User: A histidine sits at the edge of a largely hydrophobic, helical site on this cyanobacterial nucleotide pyrophosphohydrolase. I have a 67-residue minibinder designed against it.

Target: MNNTALSFLDDGQSITSVVSALHNYFKNSYSSAKVKRSELLSQLESATGAEEAALLEELQQTAELLTMFGALSDSLSIADRILHSHAVIKAMGMDSELYQPHIETEDEIERDRALAQSRHKPAL

Starting binder: SEEEEEQYKQFGSIIVKIAEAFTGKSDVSLEDIIKELEELLEEVKDGNSEYAKDIESIIENLEKLLQ

Modelled complex:
Amino acid sequence: MNNTALSFLDDGQSITSVVSALHNYFKNSYSSAKVKRSELLSQLESATGAEEAALLEELQQTAELLTMFGALSDSLSIADRILHSHAVIKAMGMDSELYQPHIETEDEIERDRALAQSRHKPAL
Amino acid sequence: SEEEEEQYKQFGSIIVKIAEAFTGKSDVSLEDIIKELEELLEEVKDGNSEYAKDIESIIENLEKLLQ
């Protein structure tokens, strides 16, 4: 689930590379959801009973994904254009922060929270 | 200008937060991201109308997800 689909978001990437990768990911996800919707609609033409109910539920979930992936794809398309079509890359990007994703486990989240509580807190 | 450079750095930071929210790394909500974009929009409205229009379009797209 979380390993191959987003593996392109490793640390050390520039912000512009991350934005381009995210745009492509959501664009492709949108296209895949459109194909899935078409497949579900085709199957629904001959479905009855429990099969029909399951297909309608899956269709609703697919519609929600289309809304999400479409909005994100459109937003990241705009962001990608801004960050790539502008000499601004040199103005901001040469010394801008690199993307450094950290995927925490539940145990790491609890340990980090405990450490933050036990560290030297500023007064009050 | 220095103002435009800072605005683009702020924009890039907000876009990275989108990545963090969708990878599950952060508890930043979509509402928080939209608020940051609205704050950036106010800073850029007077100086760069094309940039402001683009930011408005992103906000509109993301607001569809709150409905």

Advisor: All the structures and outcomes here are computed, not measured. Each trial makes swaps in the binder and is compared with the reference, the best design so far.

User: Binder Ile15 rests against target Val19 and Ala79. What is the expected outcome of Ile15Asn?

Advisor: Much weaker binding is predicted. The binder shifts, and Asn15 meets target Leu76 and Ala79. A polar amide likely suits this greasy surface poorly.

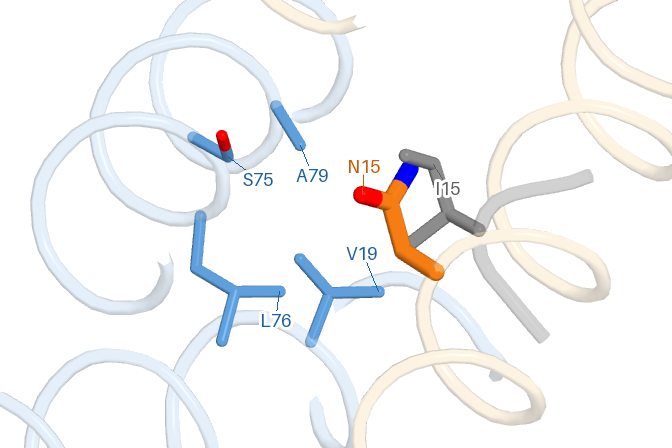
Ile15Asn near target Val19, Leu76 and Ala79, with the old side chain gray, the new orange and the target blue. Dashes in these pictures mark polar contacts in a single prediction; some don't hold up in repeat predictions, and the text doesn't count them.

User: Glu5 touches target Ala91, and Ala19 touches target Leu22. What happens with Glu5Val and Ala19Leu?

Advisor: Predicted binding deteriorates sharply, and no reliable placement emerges. Leucine may crowd position 19, but either swap could be responsible.

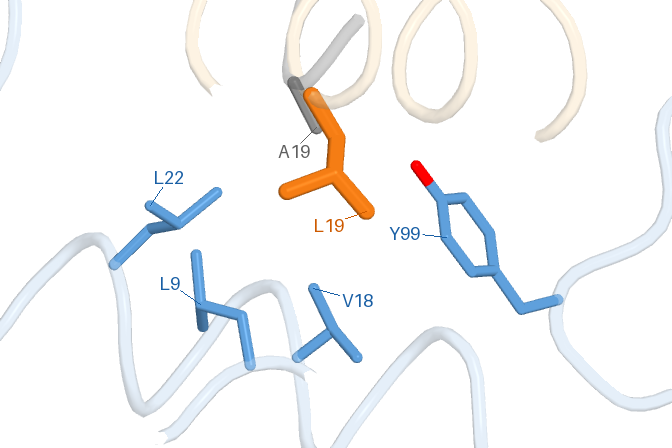
Ala19Leu near target Leu9, Val18 and Leu22.

User: Lys64 has no lasting target contact. True or false: Lys64Pro weakens predicted binding.

Advisor: False; predicted binding is about level, so the reference stays. The binder shifts, but Pro64 also makes no lasting contact. Proline's usual strain on a helix may matter little so near the chain's end.

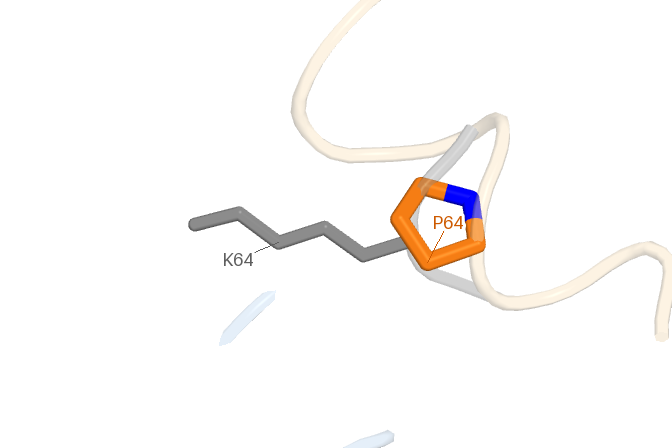
Lys64Pro, with no target residue close enough to draw.

User: Tyr8 lies against target Ile82, His86 and Val88. Asp54 touches target Ile78 and Ile82 and forms a salt bridge with Arg81. What should I expect from Tyr8Trp with Asp54Tyr?

Advisor: Greatly diminished binding is expected, with no dependable pose. Added bulk or the loss of Arg81's charged partner could explain it.

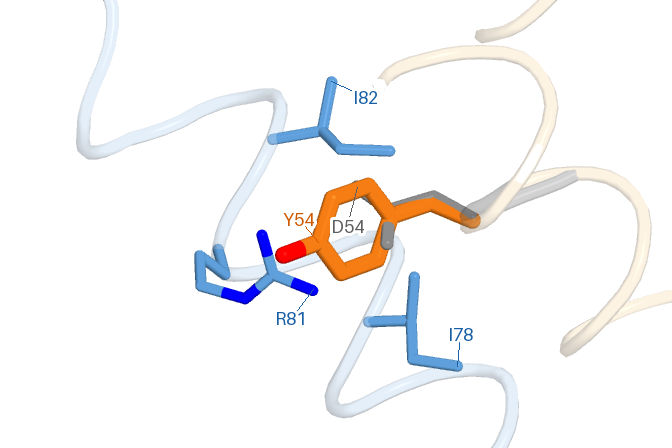
Asp54Tyr laid onto the earlier pose, near target Ile78, Arg81 and Ile82.

User: Lys9 forms a salt bridge with target Asp95, and Asn61 touches target Ala71. How does binding respond to Lys9Leu and Asn61Val?

Advisor: It is predicted to fall steeply, and the binder's placement is again uncertain. Leucine cannot keep the salt bridge and valine is a poor helix former, but neither effect is isolated.

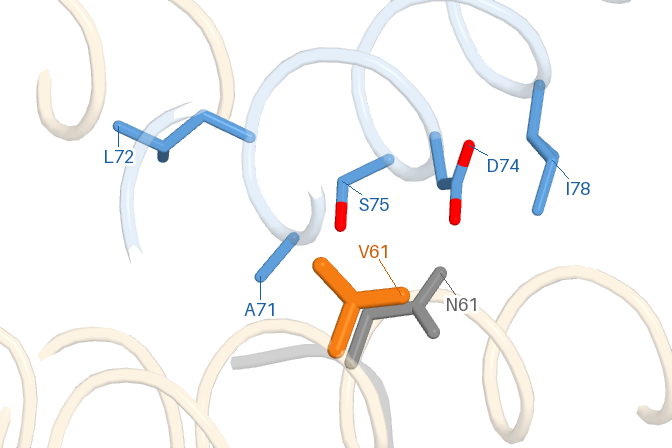
Asn61Val laid onto the earlier pose, near target Ala71, Asp74 and Ser75.

User: Phe22 nestles against target Phe26, Met68 and Leu72, while Asp54 pairs with Arg81. True or false: Phe22Asn with Asp54Glu is expected to bind less well.

Advisor: True, by prediction. The binder docks differently, with Asn22 at target Ile15 and Leu83, and Glu54 in the patch Phe22 vacated. Losing the aromatic anchor may be the cause, though both swaps could contribute.

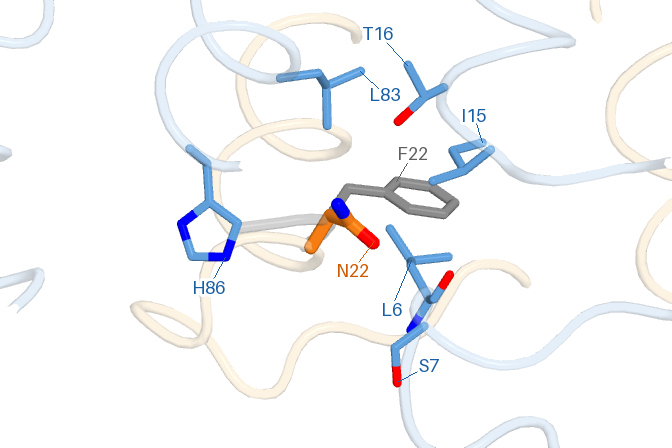
Phe22Asn near target Ile15 and Leu83, with the old binder laid onto the new pose.

User: What is the outlook for Glu5Asp alone, at the residue touching target Ala91?

Advisor: Binding is predicted to improve, making this the new reference. The pose shifts, and Asp5 hydrogen-bonds to target His86 and forms a salt bridge with Lys90. The shorter side chain seems to position its charge better.

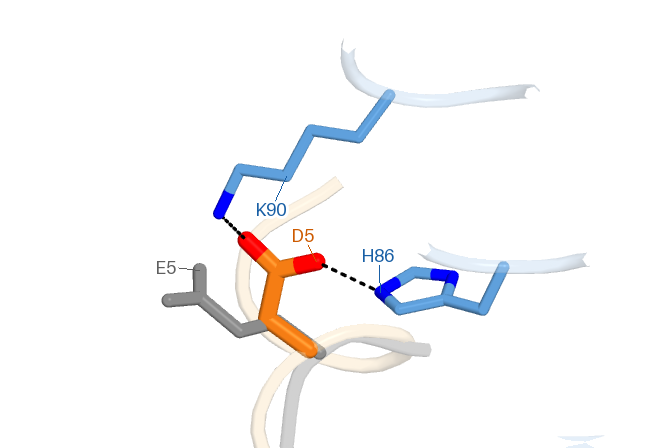
Glu5Asp near target His86 and Lys90, with the old binder laid onto the new pose.

User: Tyr8 now contacts target Ile82 and His86, and Leu62 grazes target Leu72 and Ser75. What happens with Tyr8Phe and Leu62Lys?

Advisor: Modelled binding deteriorates badly. Phe8 keeps those partners and adds Leu83, but Lys62 has no lasting contact, and binder Ile15 and Ile58 lose packing. A charge beside the hydrophobic face may be at fault, though the swaps are not separated.

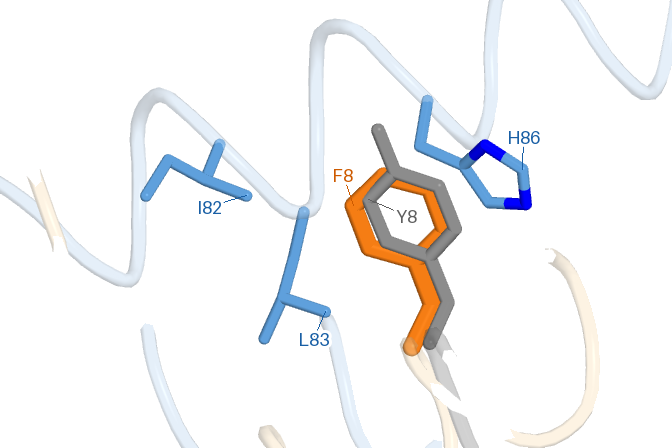
Tyr8Phe near target Ile82, Leu83 and His86.

User: Ser13 has no consistent target partner. True or false: Ser13Asn lowers predicted affinity.

Advisor: False; expected affinity is much the same, and the reference stands. Asn13 only brushes target Ile15 and Glu97, so the position is likely peripheral.

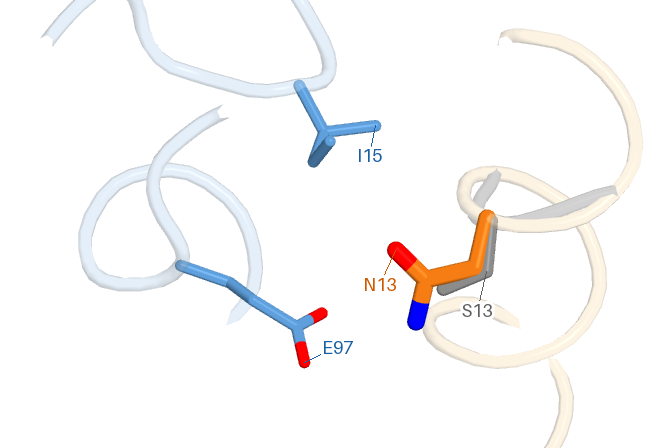
Ser13Asn near target Ile15 and Glu97, with the old binder laid onto the new pose.

User: Phe11 sits against target Ala79, Ile82 and Leu83, and Ala19 against Leu22. What is expected of Phe11Tyr with Ala19Ser?

Advisor: Far weaker binding is predicted, with no trustworthy pose. Each swap brings a hydroxyl to a nonpolar surface, so either could be costly.

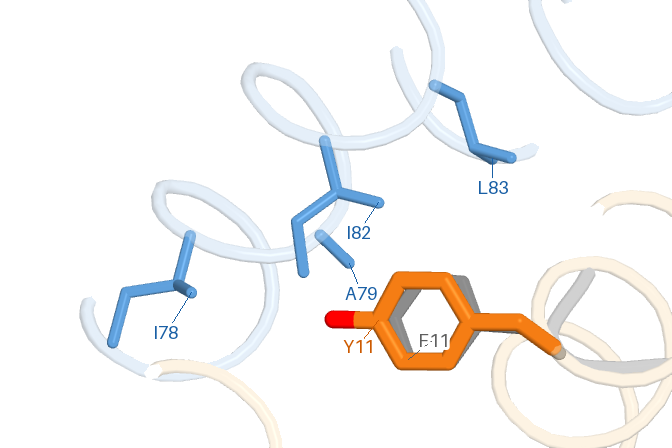
Phe11Tyr laid onto the earlier pose, near target Ala79, Ile82 and Leu83.

User: What happens with Tyr8His, replacing the ring against target Ile82 and His86?

Advisor: Predicted binding declines. His8 hydrogen-bonds to His86 but leaves Ile82, and Asp5 loses its own bond to His86. The more polar ring may compete with Asp5 while offering less hydrophobic contact.

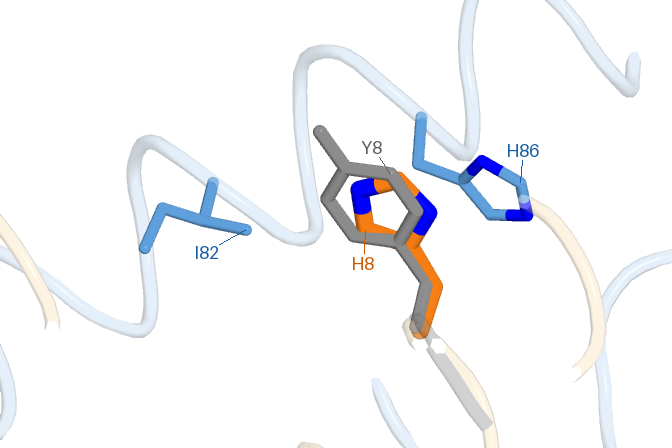
Tyr8His near target Ile82 and His86, with the old binder laid onto the new pose.

User: Asn61 now only skims target Ala71, Asp74, Ser75 and Ile78. True or false: Asn61Phe weakens modelled binding.

Advisor: True, and the predicted loss is large. Phe61 presses on Asp74 and Ile78, while binder Ile58 loses target Ala79 and Leu65 loses Leu72. The ring may wedge the binder's third helix away.

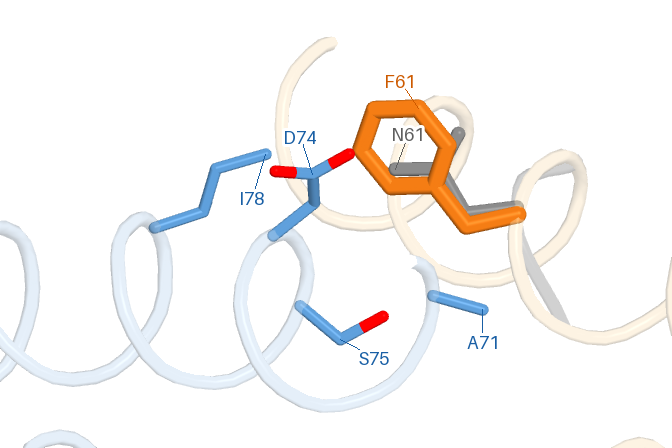
Asn61Phe near target Asp74 and Ile78, with the old binder laid onto the new pose.

User: Ala19 contacts target Leu22, and Tyr51 contacts target Ile82. What is the expected outcome of Ala19Gly with Tyr51Asp?

Advisor: Predicted binding improves, and both swaps enter the reference. Gly19 merely grazes Leu22 and Phe26, and Asp51 hardly reaches Ile82. These lighter contacts do not explain the gain, and neither swap can take sole credit.

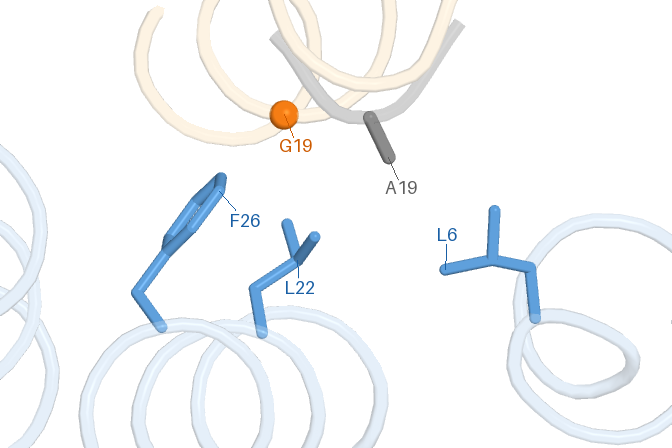
Ala19Gly near target Leu6, Leu22 and Phe26.

User: With Asp51 just brushing target Ile82, what does Asp51Trp do?

Advisor: Computed binding stays about level, so Asp51 remains. Trp51 settles against Ile82, while binder Ile58 loses target Ala79. Such tolerance hints that the previous gain owes more to Gly19 than to aspartate's charge.

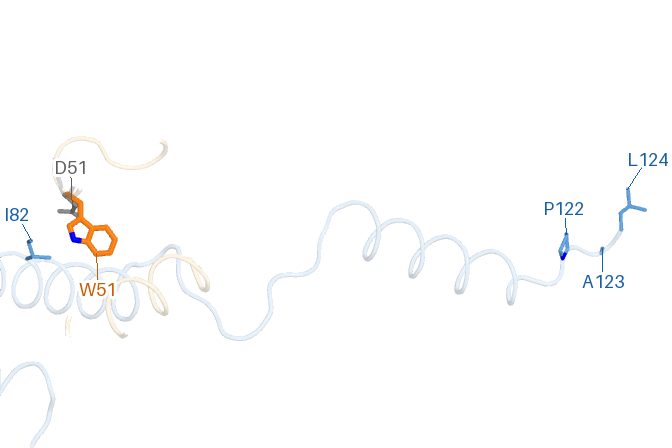
Asp51Trp near target Ile82, Pro122, Ala123 and Leu124.

User: Leu65 fits among target Thr67, Met68, Ala71 and Leu72. True or false: Leu65Tyr is expected to bind less well.

Advisor: True; predicted binding is weaker. Of those partners, Tyr65 keeps only Met68. Its long, flat ring likely fits this spot less snugly.

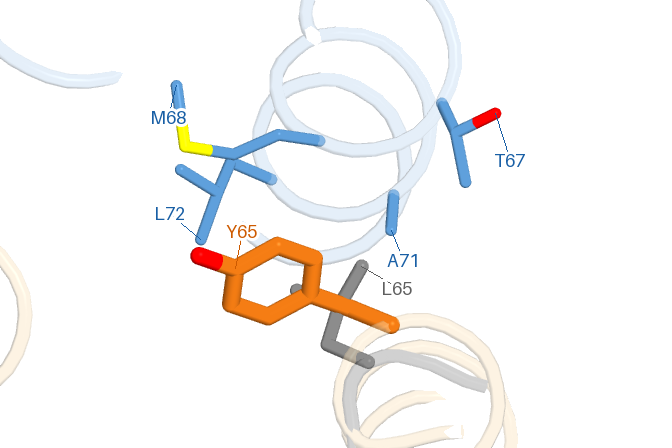
Leu65Tyr near target Thr67, Met68, Ala71 and Leu72.

User: Tyr8 currently covers target Ile82, Leu83 and His86. What should I expect from Tyr8Ile?

Advisor: Predicted binding is essentially unchanged, and the reference keeps tyrosine. Ile8 retains only His86, so a ring and broad contact both seem dispensable. Unlike histidine, isoleucine cannot compete for Asp5's hydrogen bond.

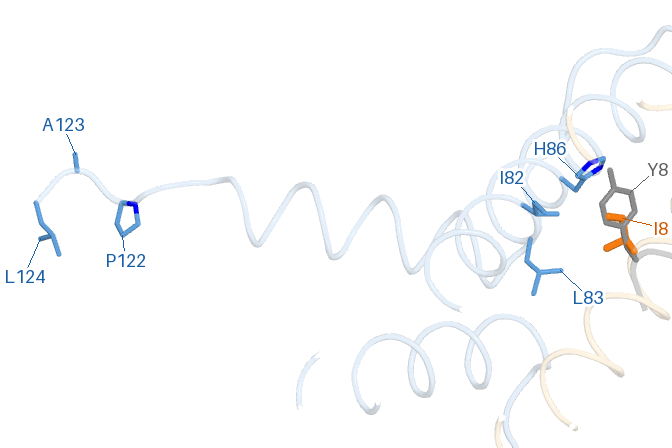
Tyr8Ile near target Ile82, Leu83 and His86.

User: Phe11 contacts target Ala79, Ile82 and Leu83, and Gly12 lightly touches target Ile15, Val19 and Leu83. What happens with Phe11Trp and Gly12Val?

Advisor: Binding is expected to deteriorate greatly. Trp11 loses Leu83, Val12 meets target Ile15, and the binder shifts, breaking Asp5's bond to His86. Either larger side chain could be crowding the interface.

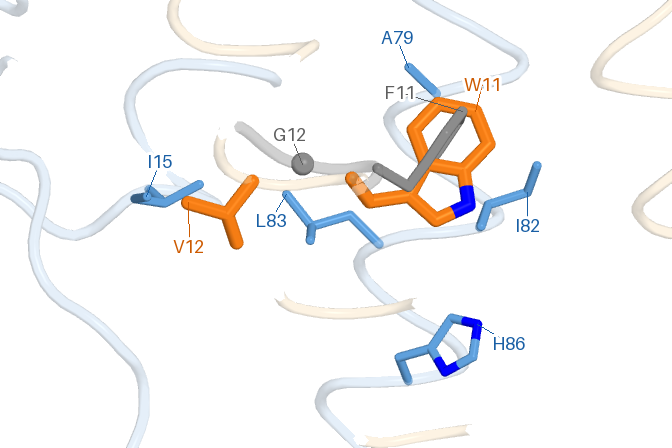
Phe11Trp and Gly12Val near target Ile15, Ala79, Ile82, Leu83 and His86, with the old binder laid onto the new pose.

User: Which design is best overall?

Advisor: The one carrying Glu5Asp, Ala19Gly and Tyr51Asp. It is predicted to bind far better than the start, with a confidently modelled interface.

Final binder: SEEEDEQYKQFGSIIVKIGEAFTGKSDVSLEDIIKELEELLEEVKDGNSEDAKDIESIIENLEKLLQ

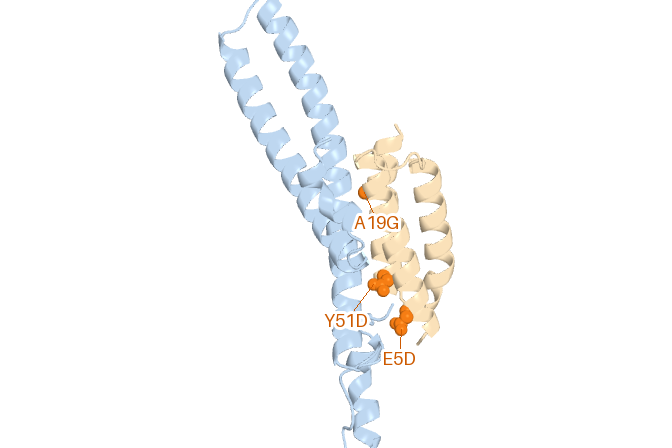
The final complex, with the target pale blue, the binder pale orange and the changed side chains as orange spheres.

User: What does this target want from a binder?

Advisor: The predictions favor a close-fitting hydrophobic face with charged partners at its edges. Binder Phe11, Ile15 and Ile58 gather around target Ala79, while Phe22 and Leu65 cover target Met68 and Leu72. Asp5 engages target His86 and Lys90, and Asp54 and Lys25 pair with target Arg81 and Asp10. Position 8 accepts tyrosine or isoleucine, and positions 13, 51 and 64 tolerate the swaps tried.

They disfavor asparagine at 15, histidine at 8, phenylalanine at 61 and tyrosine at 65. Less certainly, since the evidence comes from paired swaps, they favor keeping 12 and 19 tiny and avoiding polar groups at 11, 22 and 62.